# Changing a nanobody's interface with TatC

The surface covered by the starting nanobody was a largely hydrophobic patch of helices and an adjoining loop on the target, preprotein translocase subunit TatC from Alphaproteobacteria (the sequence may be only one domain). All structures and outcomes here came from a prediction model, and real binding may differ.

Target sequence: MKAERIDEASLRQLVESFYASVRADDRLGPIFNDAVDDWPAHIDRLVDFWSSVMLSSGRYKGQPVPVHMAHRDRITPDLFDHWLNLWSQTTDAVMVPAAAAALQDKAQRIAESLQLALFFRLGAPPVAGA

Starting nanobody: QVQLQESGGGLVQSGGSLRLSCAASRNLDNLLIAGWYRQAPGNQRELVASILSGGGTEYVDSVKGRFTISRDIAENTVYLQMNSLNPEDTAVYYCKGAWWNNDGHDVYWGKGTQVTVSS

Residues are numbered sequentially along each chain, not by an antibody scheme, and every change was made in the binder.

In CDR1, the binder's Leu32 lay against target Val65, Ser113, Leu116 and Ala117. Binder Ile33, Leu47, Ser50 and Leu52 gathered around target Phe120, while binder Leu47 and Glu58 met target Leu122. In CDR3, Trp100 covered target Pro64, Val65 and Ser113, Asp103 formed a salt bridge with target Lys106, and His105 hydrogen-bonded to target Ser113. Each variant was built on the running best and compared with it.

## Variant 1: K96M

K96M, at the base of CDR3, was predicted to improve binding. Lys96 had only grazed target Ala130, whereas Met96 settled against target Pro126. Elsewhere, binder Tyr37 reached target Pro125, Trp100 reached target Phe49, and His105 gained a hydrogen bond to the backbone of target Val127. An uncharged, flexible side chain plausibly suited the target's proline-rich tail in this pose. The variant became the running best.

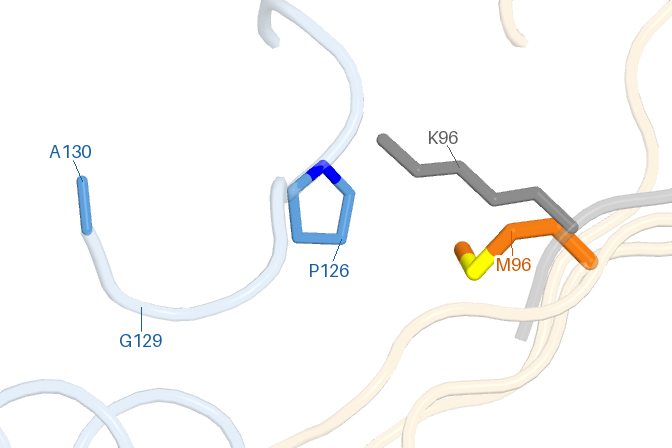
K96M near target Pro126, Gly129 and Ala130, with the old side chain gray, the new one orange and target residues blue. The close-ups each come from a single predicted structure, whose polar contacts are dashed; only those that persist from model to model count as bonds in the text.

## Variant 2: L32F and Y59T

Combining L32F in CDR1 with Y59T in CDR2 gave a much poorer predicted binder. Leu32 had been nestled among target Val65, Ser113, Leu116 and Ala117, while Tyr59 had only brushed target Leu122. The variant could not be placed reliably on the target. A rigid ring may have been too bulky for the leucine's site, although losing the tyrosine could also have disturbed the nanobody. Neither change was kept.

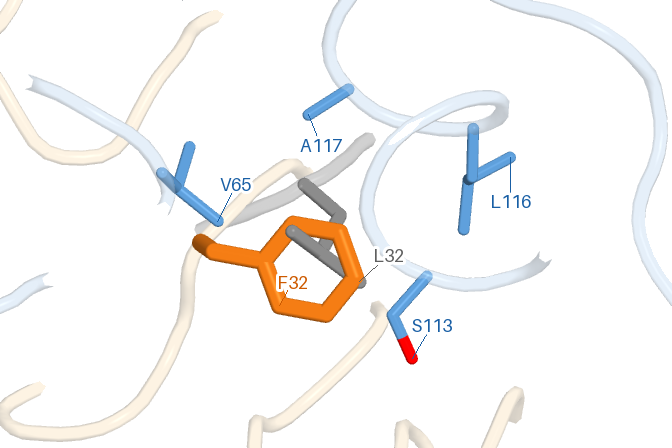
L32F beside target Val65, Ser113, Leu116 and Ala117.

## Variant 3: G54R and D106E

G54R in CDR2 and D106E in CDR3 were together predicted to be very harmful, and were dropped. Gly54 had sat at the fringe of target Met69, Arg72 and Ala117, and Asp106 had hardly met target Ala128. No dependable binding arrangement emerged. A large positive side chain near target Arg72 might have caused crowding or repulsion, but the changes were not tested separately.

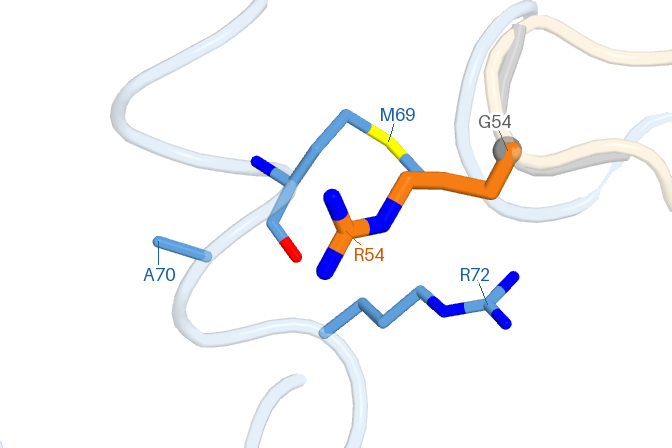
G54R, laid onto the earlier design's pose, near target Met69, Ala70 and Arg72.

## Variant 4: D29G and S53A

The pairing of D29G in CDR1 and S53A in CDR2 was predicted to be harmless, though no real advance. Position 29 stayed at the margin of target Pro66. Ala53 rested against target Met69, which Ser53 had only skimmed, and binder Asp103 added a salt bridge to target Arg109. These new contacts brought no clear benefit, so the running best stood.

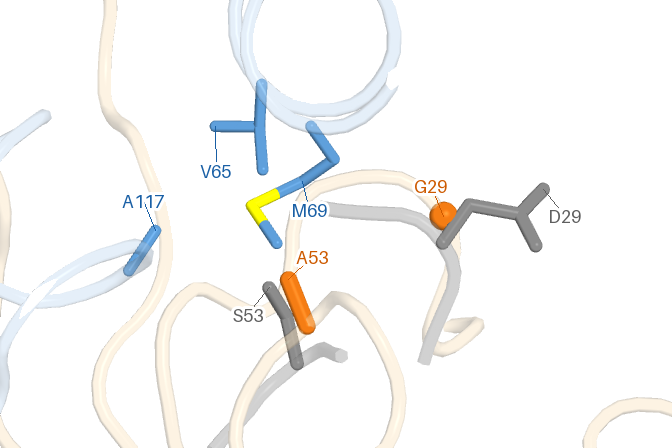
S53A and D29G, with target Val65, Met69 and Ala117.

## Variant 5: D29F

On its own, D29F was predicted to impair binding. Asp29 had made little contact with target Pro66, yet with phenylalanine there the position of the nanobody became uncertain. The contacts did not explain this. Since glycine had been tolerated in the previous variant, added bulk seemed a likelier cause than lost charge. Asp29 stayed.

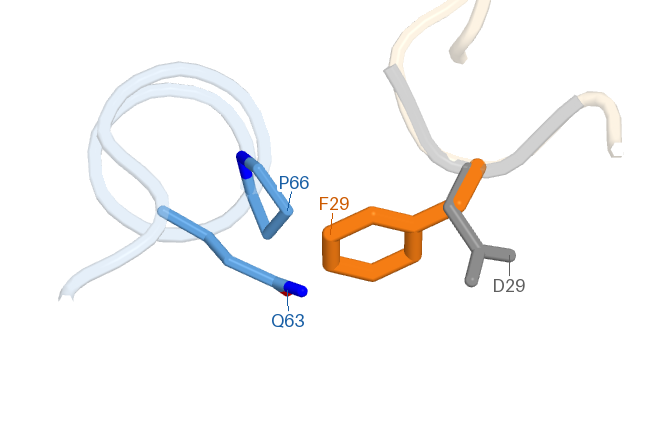
D29F, laid onto the earlier design's pose, near target Gln63 and Pro66.

## Variant 6: L52N and G56E

With L52N and G56E, both in CDR2, the nanobody was a much better predicted binder. Leu52 had simply leaned on target Phe120. Asn52 preserved that contact, extended it to target Ala117 and hydrogen-bonded to that residue's backbone. Gly56 had had no consistent partner, but Glu56 lay along target Arg72 and Phe120 and formed a salt bridge with the arginine.

Binder Ile33 and Met96 also gained contact with target Leu122, and binder Val107 made a backbone hydrogen bond with target Gly129. Binder Leu32 lost touch with target Leu116, as did Glu58 with target Leu122. The pair probably helped by adding well-placed polar bonds while keeping Phe120 covered. Both changes entered the running best.

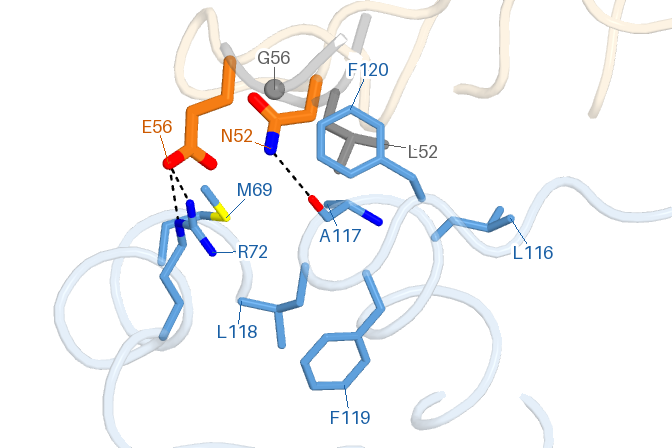
L52N and G56E, with target Met69, Arg72 and the stretch from Leu116 to Phe120.

## Variant 7: E56F

The single CDR2 change E56F was predicted to impair binding severely. Phe56 still touched target Phe120, but the glutamate's salt bridge and packing with target Arg72 vanished. Binder Met96 also left target Leu122, and binder Trp109 lost a hydrogen bond to the backbone of target Pro126. Hydrophobic contact apparently could not substitute for the acid's pairing with the arginine. Glu56 was retained.

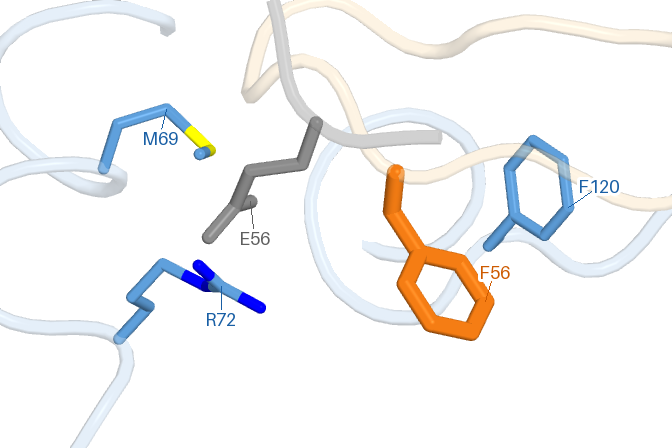
E56F beside target Met69, Arg72 and Phe120.

## Variant 8: N52R and S53G

A much poorer predicted binder resulted from N52R and S53G in CDR2. Asn52 had bonded to the backbone of target Ala117, while Ser53 had been peripheral, and the variant found no trustworthy fit. Arginine may have been too long for the asparagine's niche and unwelcome near target Arg72, and glycine may have loosened the loop. Both were discarded.

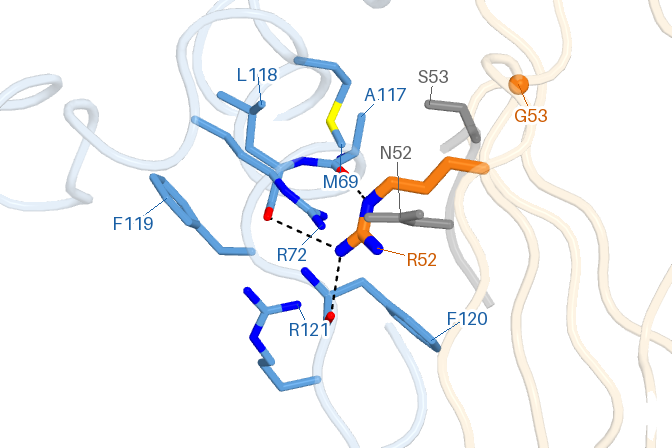
N52R and S53G, with target Met69, Arg72 and the stretch from Ala117 to Arg121.

## Variant 9: N52E and G54P

N52E with G54P, again in CDR2, was predicted to be strongly harmful. Before, Asn52 had engaged target Ala117 and Phe120, and Gly54 had just grazed target Met69. Afterward, the geometry of the complex was unresolved. Glutamate's charged side chain cannot donate a hydrogen bond to a backbone carbonyl as asparagine can, and proline restricts a turn that glycine leaves free. Either could have been responsible, and the running best was unchanged.

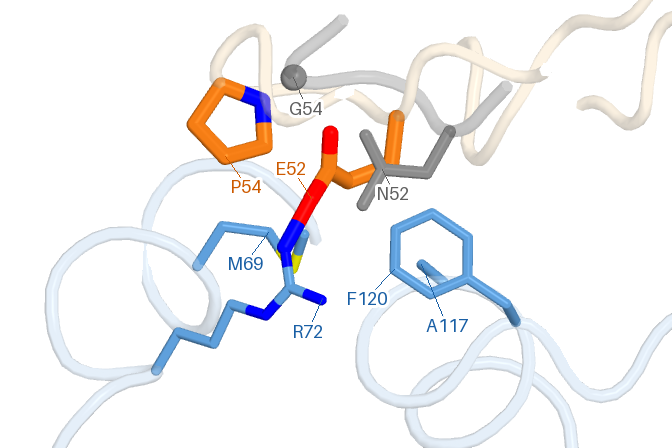
N52E and G54P near target Met69, Arg72, Ala117 and Phe120.

## Variant 10: E58D and D103N

Making E58D in CDR2 and D103N in CDR3 was predicted to impair binding greatly. Glu58 had rested on target Phe120, but the shorter Asp58 merely brushed target Arg121. Asp103 had touched target Val53 and formed salt bridges with target Lys106 and Arg109, whereas neutral Asn103 offered only a hydrogen bond to Lys106.

Binder Gly104 gained a backbone hydrogen bond to target Ser113, but binder Val107 and Trp109 lost their bonds to the target's tail. Lost reach and lost charge may both have contributed. The pair was not carried forward.

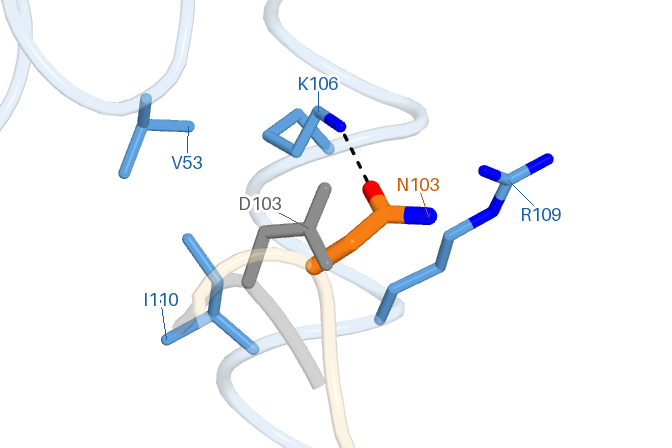
D103N beside target Val53, Lys106, Arg109 and Ile110.

## Variant 11: D103E

D103E in CDR3 was predicted to be harmless, leaving the ranking about level. Glu103 maintained the contact with target Val53 and the salt bridge to target Lys106. The bridge to target Arg109 disappeared, as did binder Trp100's contact with target Phe49. This suggested that either acid could serve and that the Arg109 bridge was dispensable. The running best kept Asp103.

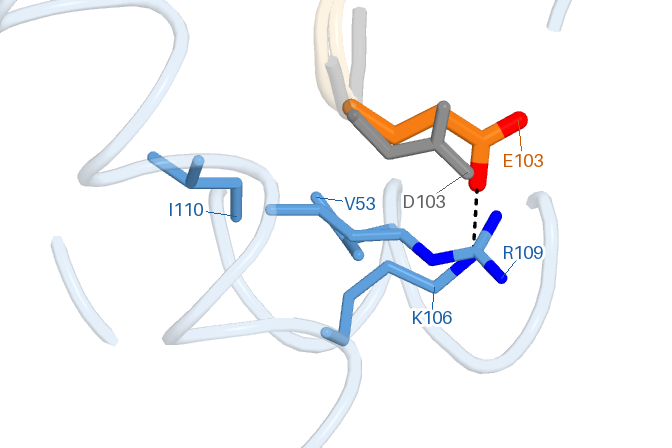
D103E beside target Val53, Lys106, Arg109 and Ile110.

## Variant 12: L32G and I33N

The CDR1 changes L32G and I33N produced a far poorer predicted binder. Leu32 had covered target Val65, Ser113 and Ala117, and Ile33 had covered target Leu116, Phe120 and Leu122. With one side chain removed and the other made polar, no convincing complex formed. The pair probably stripped away the hydrophobic center of the interface, and it was set aside.

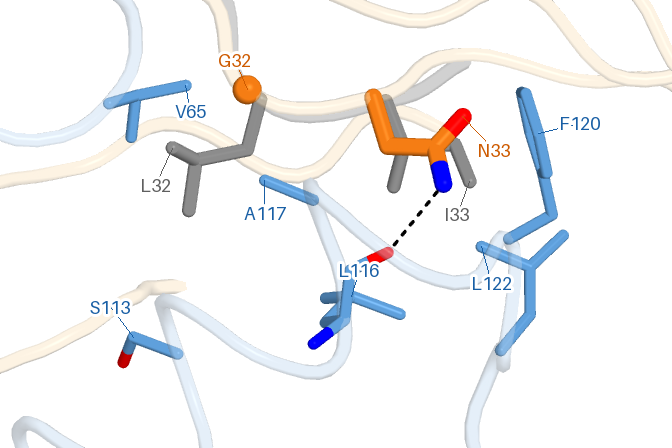
L32G and I33N, with target Val65, Ser113, Leu116, Ala117, Phe120 and Leu122.

## Variant 13: N52A and E56D

Shortening CDR2 side chains through N52A and E56D was predicted to be very harmful. Ala52 lacked the asparagine's hydrogen bond and scarcely reached target Ala117 or Phe120. Asp56 still formed a salt bridge with target Arg72 but no longer lay snugly against it or Phe120. The salt bridge alone therefore seemed insufficient, though the damage could not be assigned to one position. Asn52 and Glu56 remained.

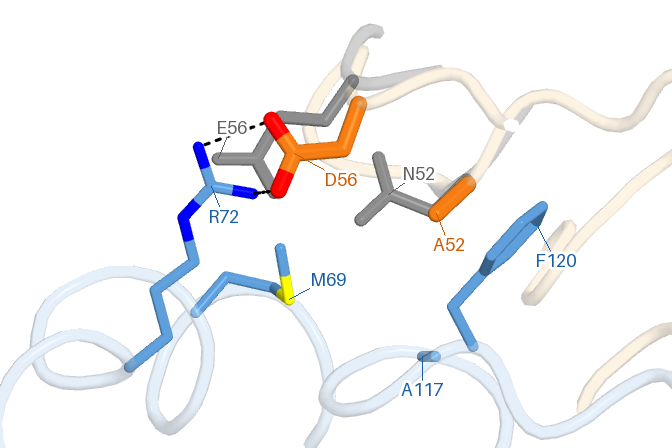
N52A and E56D near target Met69, Arg72, Ala117 and Phe120.

## Variant 14: L32F and A98V

L32F in CDR1, this time with A98V in CDR3, was predicted to impair binding sharply. Leu32 had fitted against target Val65, Ser113 and Ala117, and Ala98 had sat just at the edge of target Leu116. With both enlarged, the nanobody had no credible placement. Overcrowding would fit this result and that of variant 2, but Phe32 was never tried alone. Neither change was adopted.

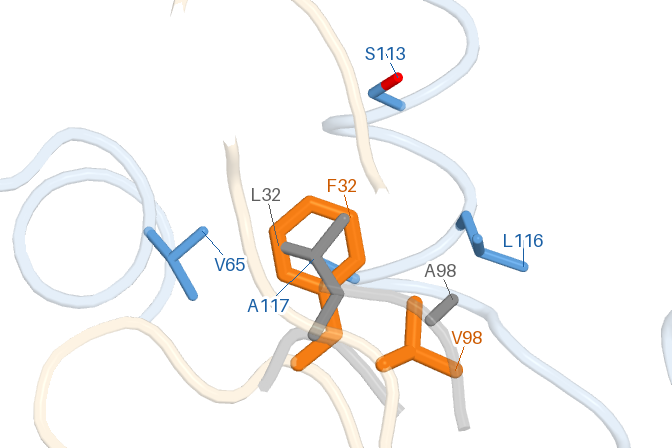
L32F and A98V, with target Val65, Ser113, Leu116 and Ala117.

## Variant 15: M96K and N102G

Together, M96K and N102G in CDR3 were predicted to be helpful. Met96 had touched target Leu122 and Pro126. The restored lysine gave up Pro126, but stayed against Leu122 and hydrogen-bonded to its backbone. Binder Tyr37 moved from target Pro125 to Leu122, also bonding to its backbone. Position 102 remained marginal to target Phe49 and Val53, while binder Ser50 lost contact with target Phe120 and Trp100 with target Phe49.

Methionine had been preferred in variant 1, so the value of lysine may have depended on the altered CDR2 or on Gly102. Glycine could also have helped directly by relaxing CDR3. Both changes were kept.

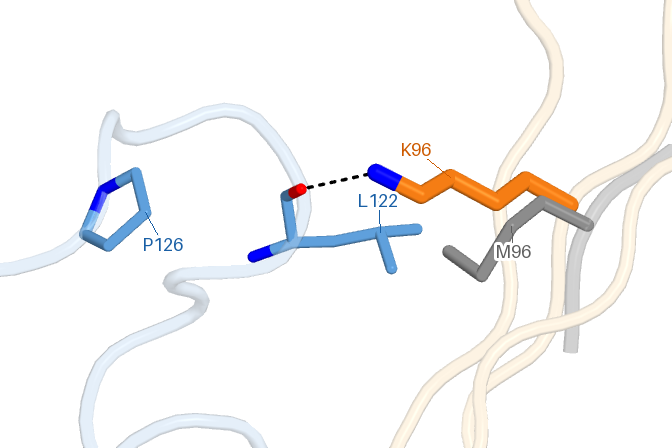
M96K beside target Leu122 and Pro126.

## The resulting design

Variant 15 was the best overall, a much better predicted binder than the start, with a confidently modelled interface. Because position 96 had returned to lysine, its net changes were L52N, G56E and N102G.

Final nanobody: QVQLQESGGGLVQSGGSLRLSCAASRNLDNLLIAGWYRQAPGNQRELVASINSGGETEYVDSVKGRFTISRDIAENTVYLQMNSLNPEDTAVYYCKGAWWNGDGHDVYWGKGTQVTVSS

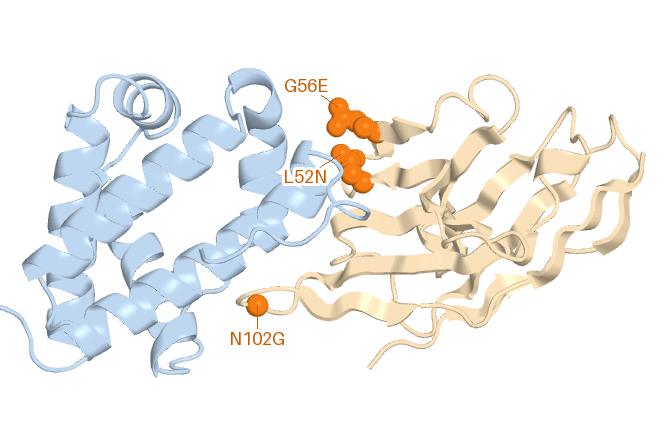
The whole final complex, with the target pale blue, the binder pale orange and side chains that differ from the start as orange spheres.

## What this target wants from a binder

The predictions favored a hydrophobic center with well-fitted polar groups around it. Medium-sized aliphatic side chains at binder positions 32 and 33 covered the target surface from Val65 and Ser113 to Phe120 and Leu122. Binder Trp100, against target Pro64, Val65 and Ile110, and His105, bonded to target Ser113, completed this center but were never varied.

In CDR2, the favored combination was asparagine at 52, bonding to the backbone of target Ala117, and glutamate at 56, long enough to pair with target Arg72 and lie against Phe120. Binder Glu58 also touched Phe120. At binder position 103, either acid suited target Lys106. Position 96 appeared to depend on context, with lysine finally joining binder Tyr37 at the backbone of target Leu122.

The predictions most directly disfavored phenylalanine at binder positions 29 and 56. Paired changes also argued, less conclusively, against enlarging or stripping the 32–33 patch, replacing Asn52 or Gly54, shortening the acids at 56 and 58, and neutralizing position 103.